Engineer: A methionine, with tryptophans and a tyrosine nearby, marks this site on the Type IV secretion protein Rhs from Citrobacter.

The target sequence is: MVGKAEYHTLHLMTIGEIAMVRPYFHDTVEYFKVWIHCDSWIPFELQSVDGMTPGNDIYILPEKYESDFSKATNINHQQLFMHEFTHVWQHQKGMNTKLRGMYSWVADYTYNIGSPFISYSMEQQAQIISDYWTISEHGYDRWLLDSFCRQKEVEYPIILRLYHETLAMFPYYEF

The starting minibinder, 80 residues long, is: MIQEEEITINQAQFKKLIKIFRAFHKIMGDDDDDEFEVEIFNEDGKLLYKFDHSEAGDLDEEDFDKFANVDNFRLIFRAN

Co-folded model of the target and the binder:
């Protein structure tokens, strides 16, 4: 049980965690700068989201924290990690992820896939990557269950094509 | 490089957000290099309040009591 004994601890990305994200982010992230914290970023009583990522530091509440997300038995923890790691990518591209952290708890994460990636909000971008990881690694049925994509009646080949269209240039953007 | 996002929130969410801004300032301090600005509007599009990163530490909850009759706020966040 990840609980109070691990609270206020942190780790650098493990080799497994790097292997988990590298197929999506390639060489666009300085992986060795990234710390994952078992902690809240703001006072615990104010943080209603499971994760916050100010810069290169991913903060995950104890209930969802893993000492190695690549070895997590709960794939929802891996989905959270993919989501928060996308905020690291956004930060390294020059976006203000600290400001995003202030309002992320009221943001709408749902989306329709198929538009240019840069047209989505920062939270939608992170959720799109997490959902794409889900469909790529765990298949359409798991994606139907977990995804924030609103197009749940659209068949698998079409959804996959729409992701490929949206992500055609990902992760290589100039902002 | 300009990052801009807009949200609409109710009175209860607004009060919590002000607490979160104060908490962020306490954590980040005056030496943070991140530049941002927040504009707060009522439902009719009237600007109620505006502050930037340098003013975040001066947020006074009493200044927002005058907005107790506002049902929904529209906020625009900008970062450079």
């Amino acid at each position: 049980m990840v609980g109070k004994a691990e609270y206020h601890t942190l780790h650098l990305m493990t080799i497994g965690e790097i292997a988990m994200v590298r197929p999506y982010f390639h060489d666009t992230v300085e992986y060795f700068k990234v710390w994952i914290h078992c902690d809240s970023w703001i006072p615990f009583e104010l943080q209603s989201v499971d994760g916050m990522t100010p810069g290169n530091d991913i903060y995950i509440l104890p209930e969802k924290y893993e000492s190695d997300f690549s070895k997590a038995t709960n794939i929802n923890h891996q989905q959270l990690f993919m989501h928060e790691f996308t905020h690291v990518w956004q930060h390294q591209k020059g976006m203000n992820t600290k400001l995003r952290g202030m309002y992320s708890w009221v943001a709408d994460y749902t989306y329709n896939i198929g538009s240019p990636f840069i047209s989505y909000s920062m939270e939608q971008q992170a959720q799109i990557i997490s959902d794409y990881w889900t469909i790529s690694e765990h298949g359409y049925d798991r994606w139907l269950l977990d995804s924030f994509c609103r197009q749940k009646e659209v068949e698998y080949p079409i959804i996959l094509r729409l992701y490929h269209e949206t992500l055609a240039m990902f992760p290589y953007y100039e902002f | 490089m300009i990052q801009e996002e807009e949200i609409t929130i109710n009175q209860a969410q607004f009060k919590k957000l002000i607490k979160i801004f104060r908490a962020f300032h306490k954590i980040m301090g005056d030496d943070d290099d991140d530049e941002f600005e927040v504009e707060i509007f009522n439902e009719d599009g009237k600007l109620l309040y505006k502050f930037d990163h340098s003013e975040a530490g001066d947020l006074d909850e009493e200044d927002f009591d005058k907005f107790a009759n506002v049902d929904n706020f529209r906020l625009i966040f900008r970062a450079n």

How much can we know about this pair?

Analyst: Every structure and every effect on binding here is computed, so each is a plausible estimate rather than a measurement.

Engineer: What do I20W and F77W do to the starting binder?

Analyst: They are predicted to be damaging. Ile20, on the binder's first helix, lies against the target's Ile42, Met102 and Trp105, while Phe77, on its fourth strand, meets target Leu99 and Tyr103. Tryptophan may be too bulky at either spot, but the variant cannot be placed reliably.

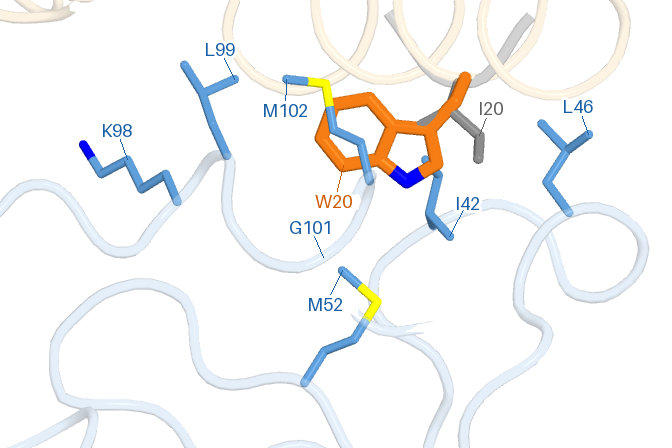
I20W is shown with the old side chain gray, the new one orange, and target residues including Ile42 and Met102 blue. Throughout, dashed lines are the polar contacts of just the one model drawn; the text counts only contacts that most of the models share.

Engineer: And Q13W with I20M, both on that helix?

Analyst: This pair is also predicted to be damaging. The binder's Gln13 originally rests on target Trp105 and Val106, and the new pose is uncertain. Both variants replace Ile20, so its branched shape may matter, though neither isolates it.

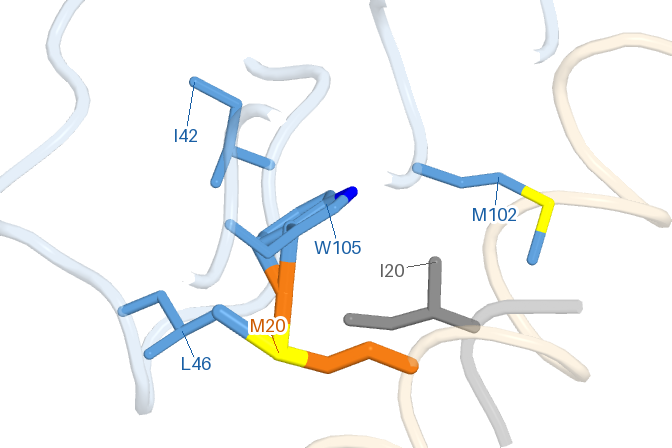
I20M appears beside target Ile42, Leu46, Met102 and Trp105.

Engineer: What about Q3R, E5K and D34H?

Analyst: The prediction is severely damaging, with no dependable pose. On the binder's first strand, Gln3 hydrogen-bonds to the target's Asn96 backbone and Glu5 to its Tyr103, while the binder's loop residue Asp34 forms a salt bridge with target Lys98. Shifting toward positive charge plausibly disrupts these pairings.

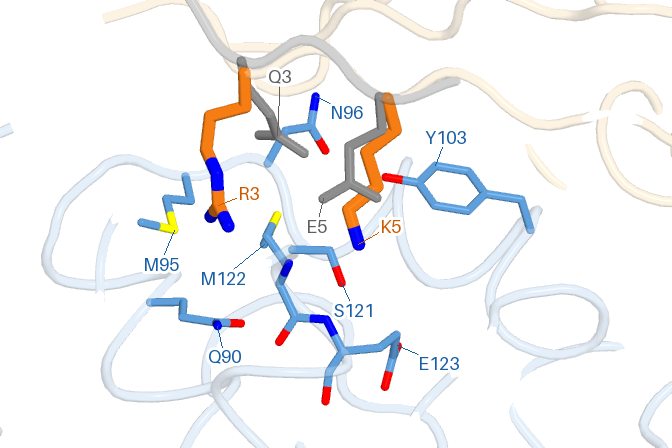
E5K and Q3R are laid onto the earlier design's pose near target Asn96, Tyr103 and Met122.

Engineer: How do E35D and A79F fare?

Analyst: They are predicted to be tolerated without gain, so the start remains the running best. The binder's loop position 35 only grazes the target either way. On its fourth strand, Phe79 keeps alanine's contact with target Asn96 and reaches Leu99, to no evident benefit.

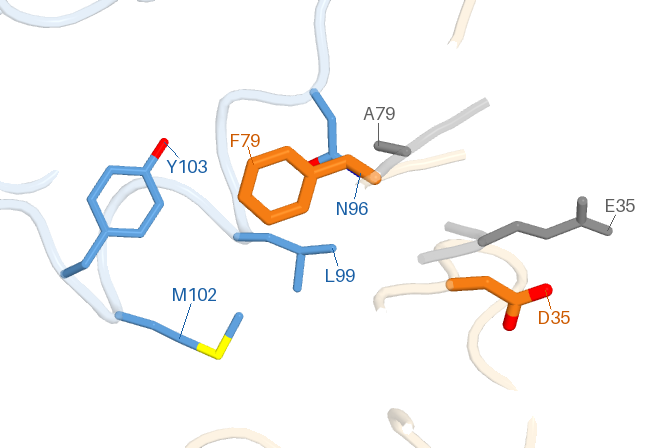
A79F and E35D are drawn with target Asn96 and Leu99.

Engineer: What happens with I9V and F36W?

Analyst: These are predicted to be advantageous, and the variant becomes the running best. The binder's Val9 still touches target Val106 from the first strand, and its loop residue Trp36 covers target Leu99 and Met102 as phenylalanine does. The larger ring may fill that hydrophobic patch better, but the credit cannot be divided.

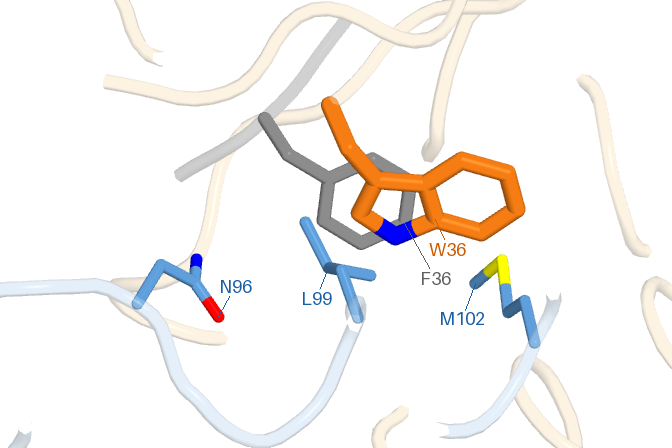
F36W is shown with target Asn96, Leu99 and Met102.

Engineer: Suppose we add E5W, I7L, D32Q and F77M.

Analyst: That set is predicted to be damaging. The binder's Trp5 spreads beyond target Tyr103 to Asn96, Leu99 and Met122, its Leu7 stays on Tyr103, and its position 32 remains uninvolved. Its Met77 keeps target Tyr103 but loses Met102. Losing the ring or the acid may outweigh the wider contact.

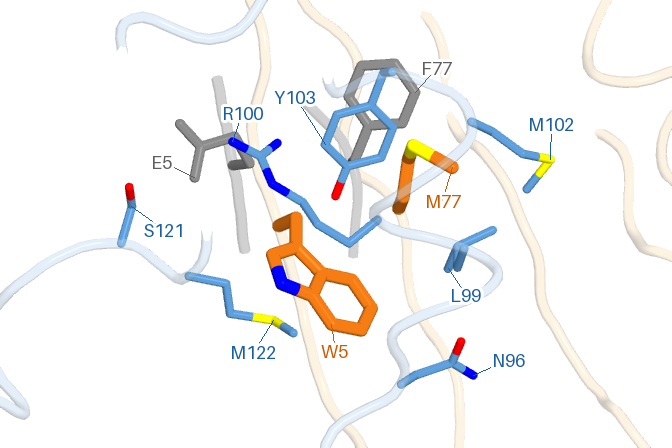
E5W and F77M appear among target Leu99, Met102, Tyr103 and Met122.

Engineer: And A23V, F24Y, D34N and A79E?

Analyst: They come out neutral in the prediction and are not kept. On the binder's helix, Val23 settles on target Pro43, but Tyr24 retains only Met102 from phenylalanine's target pocket of Trp41, Ile42, Met52, Gly101 and Met102. The binder's Asn34 gives up the salt bridge to target Lys98, while its Glu79 gains one to target Arg100. Gains and losses may cancel.

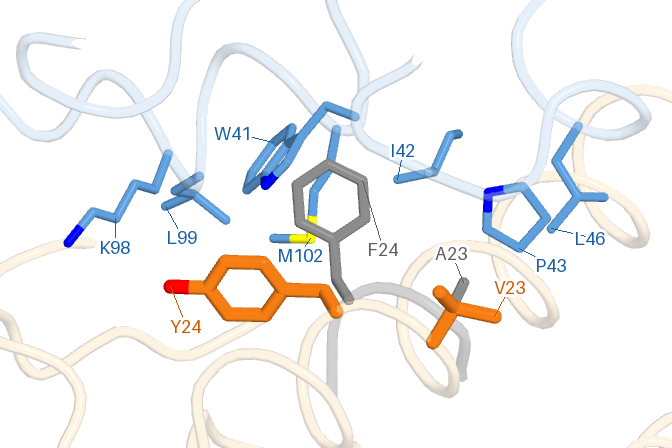
F24Y and A23V are shown near target Trp41, Pro43 and Met102.

Engineer: What of I7V with D58E?

Analyst: The pair is predicted to be advantageous, and both carry forward. The binder's Val7, on the first strand, keeps target Tyr103 and adds Val106. Its position 58, on the second helix, has no lasting target contact, so a better fit of valine is the likelier cause, though unproven.

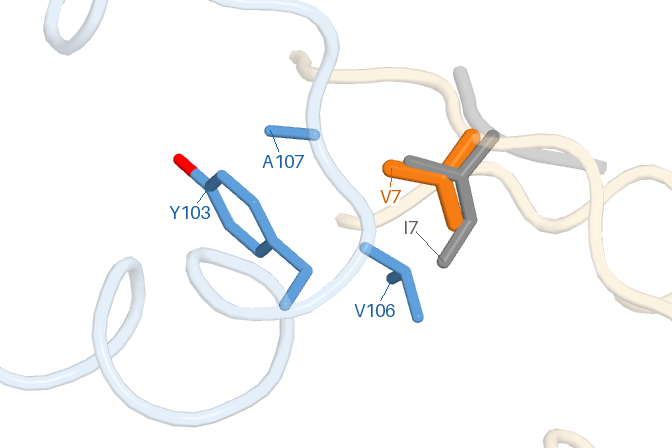
I7V is drawn beside target Tyr103, Val106 and Ala107.

Engineer: How about E5D and T8I?

Analyst: Together they are predicted to be tolerated, leaving the running best unchanged. The binder's shorter Asp5 adds a hydrogen bond to target Tyr103, while its Phe77 slips off target Met102. Binder position 8 stays out of the interface.

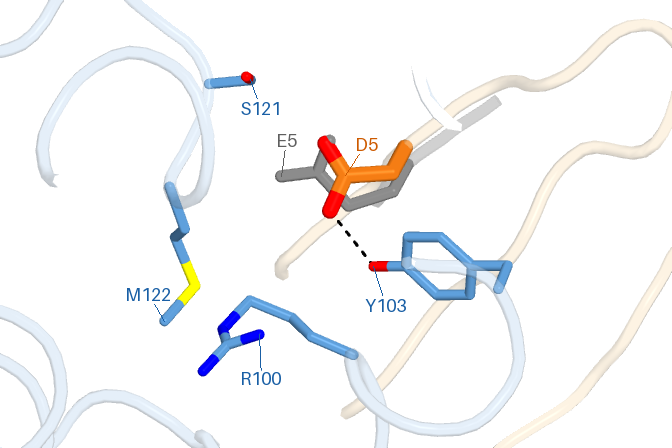
E5D appears with target Arg100, Tyr103 and Met122.

Engineer: And E5D with I27L and M28Y?

Analyst: Again the predicted effect is neutral, and nothing is kept. The binder's Asp5 bonds to target Tyr103. At the end of its helix, Leu27 trades target Trp41 and Ile42 for Pro43, and Tyr28 keeps target Trp41 but loses Lys98. This looks like rearrangement without net gain.

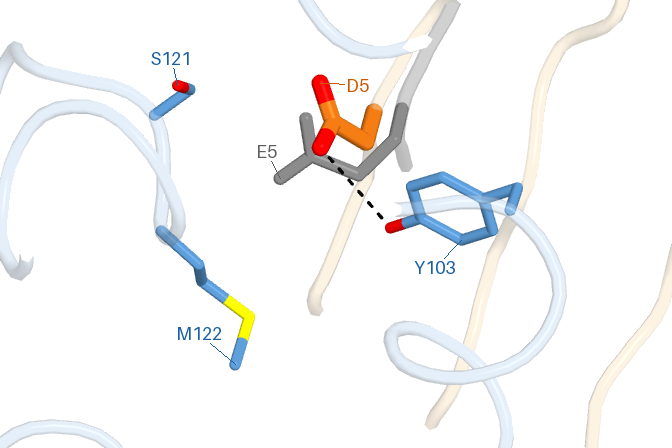
E5D is shown beside target Tyr103, Ser121 and Met122.

Engineer: What if M28Y comes with R74M and A79S?

Analyst: That variant is predicted to be tolerated, but it does not displace the running best. The binder's Tyr28 hydrogen-bonds to target Trp41 and retains Lys98, its Ser79 keeps target Asn96 but loses Leu99, and its position 74 makes no steady contact. The binder's Gln3 also lets go of target Asn96, perhaps offsetting the new bond.

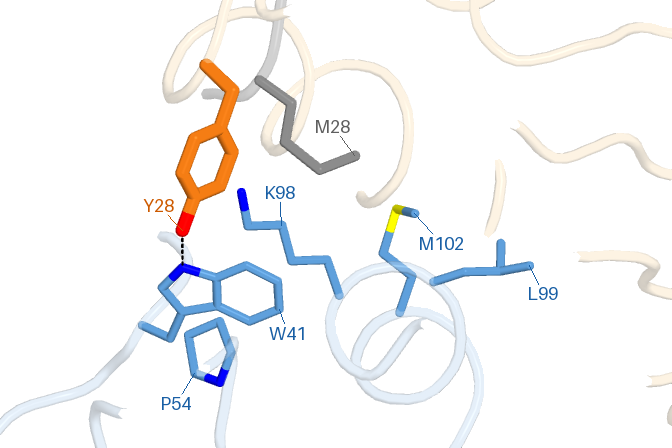
M28Y is drawn with target Trp41 and Lys98.

Engineer: What do K19D, M28Q and F77L do?

Analyst: Their predicted effect is damaging. The binder's Asp19 hardly reaches target Leu46, where lysine rests, and its Gln28 loses target Trp41 and Lys98. Its Leu77 keeps target Tyr103 and swaps Met102 for Leu99. Each change removes nonpolar surface, which may be the cost.

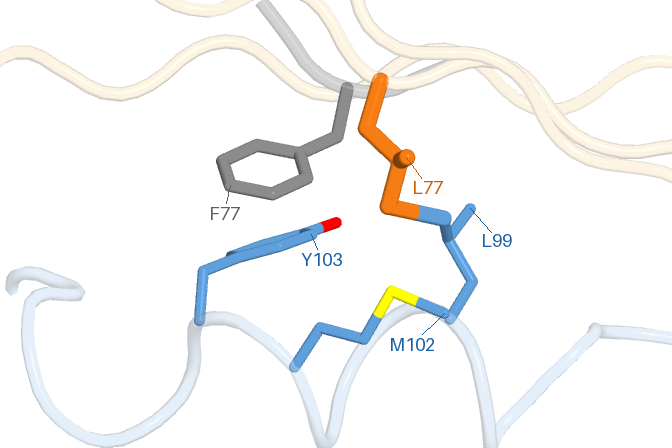
F77L appears near target Leu99, Met102 and Tyr103.

Engineer: And F24D with A79R?

Analyst: They are predicted to be strongly damaging. The binder's Asp24 gains a hydrogen bond to target Trp41 and a salt bridge to Lys98, but abandons Ile42, Met52 and Gly101. Those bonds probably cannot repay burying a charge in a greasy pocket. The binder's Arg79, which loses target Leu99 and bonds to the Gly94 backbone, may share the blame.

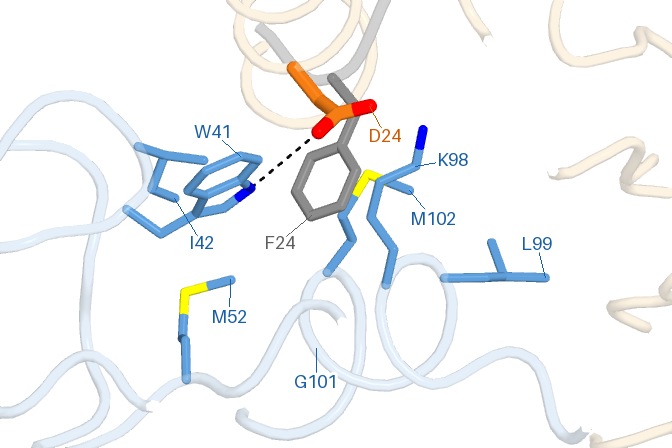
F24D is shown among target Trp41, Ile42, Lys98 and Met102.

Engineer: What about F24V, M28Y and D30F?

Analyst: These are predicted to be highly advantageous, giving a new running best. The binder's smaller Val24 touches target Trp41, Lys98 and Met102, and its Tyr28 hydrogen-bonds to the Trp41 backbone. In the following binder loop, Phe30 lies against target Lys98 and Met102, where aspartate has no stable contact. Valine may make room for that ring. M28Y also occurs in neutral variants, which suggests it is insufficient alone.

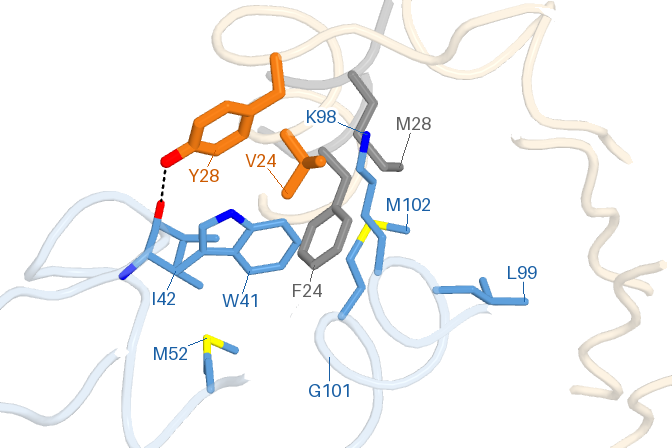
F24V and M28Y are drawn with target Trp41, Lys98 and Met102.

Engineer: From there, how do E5D, I27L and Y49E fare?

Analyst: They are predicted to be tolerated, with no gain to carry forward. The binder's Asp5 holds target Tyr103 but loses glutamate's reach to Ser121 and Met122. Its Leu27 meets target Pro43 just as isoleucine does, and its position 49 lies outside the interface.

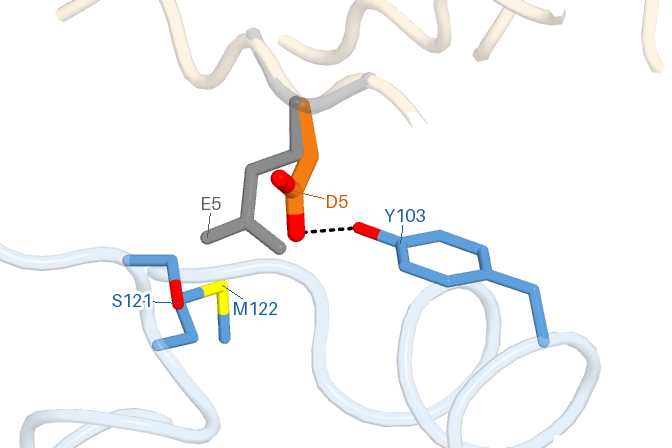
E5D appears alongside target Tyr103, Ser121 and Met122.

Engineer: And E5Q, F30L and A79R?

Analyst: That combination is predicted to be very damaging. The binder's Leu30 loses the ring's contacts with target Lys98 and Met102, and its Gln5 drops the hydrogen bonds to target Tyr103 and the Met122 backbone. Its Arg79 leaves target Asn96 for the Gly94 backbone. This fits an important role for Phe30 without isolating it.

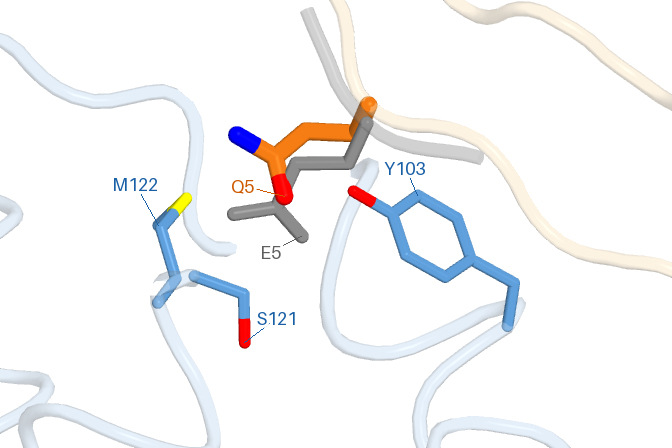
E5Q is shown with target Tyr103, Ser121 and Met122.

Engineer: What about E5D, K46N, L75V and A79S?

Analyst: The set is predicted to be advantageous and is kept. The binder's Asp5 retains the bond to target Tyr103 while releasing Ser121 and Met122, and its Ser79 stays on target Asn96. Binder positions 46 and 75 make no persistent contact. The binder's Asn80 gains a backbone-to-backbone hydrogen bond with target Asn96 as its Gln3 loses hold there. These contacts do not clearly explain the gain.

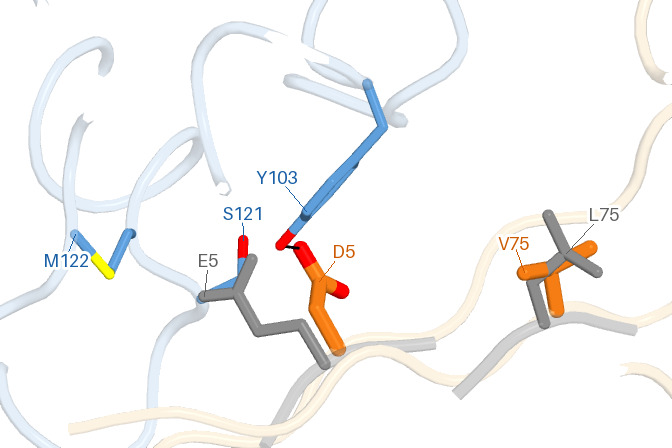
E5D and L75V are drawn with target Tyr103, Ser121 and Met122.

Engineer: Which design is best overall?

Analyst: That one, predicted to be far better than the start, with a confidently modelled interface. It carries E5D, I7V, I9V, F24V, M28Y, D30F, F36W, K46N, D58E, L75V and A79S.

Its sequence is: MIQEDEVTVNQAQFKKLIKIFRAVHKIYGFDDDDEWEVEIFNEDGNLLYKFDHSEAGELDEEDFDKFANVDNFRVIFRSN

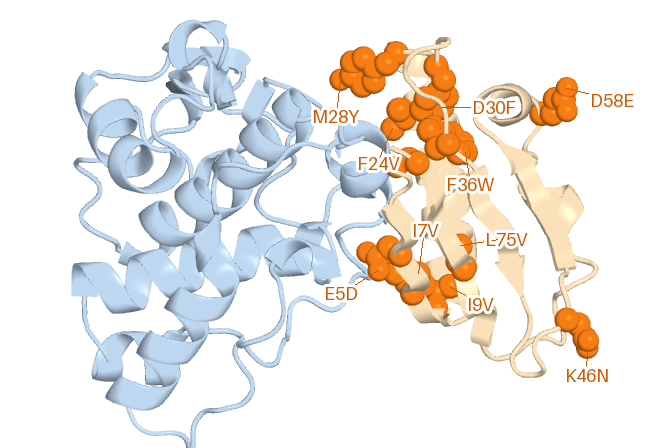
The whole final complex shows the target in pale blue and the binder in pale orange, with side chains that differ from the start as orange spheres.

Engineer: So what does this target want from a binder?

Analyst: The predictions favor hydrophobic cover around the target's Met102, supplied by the binder's Ile20, Phe21, Val24, Phe30 and Trp36. They favor binder Phe77 against target Leu99 and Tyr103, and compact valines at binder positions 7 and 9 against target Val106. For polar contacts, they favor an acid at binder position 5 for target Tyr103 and tyrosine at 28 for the target's Trp41 backbone, with binder Asp34 paired to target Lys98.

They disfavor variants that replace the binder's Ile20 or Phe77, remove the acid at 5, put aspartate at 24, shrink Phe30 or place arginine at 79. Because the changes come in groups, each of these preferences remains an inference.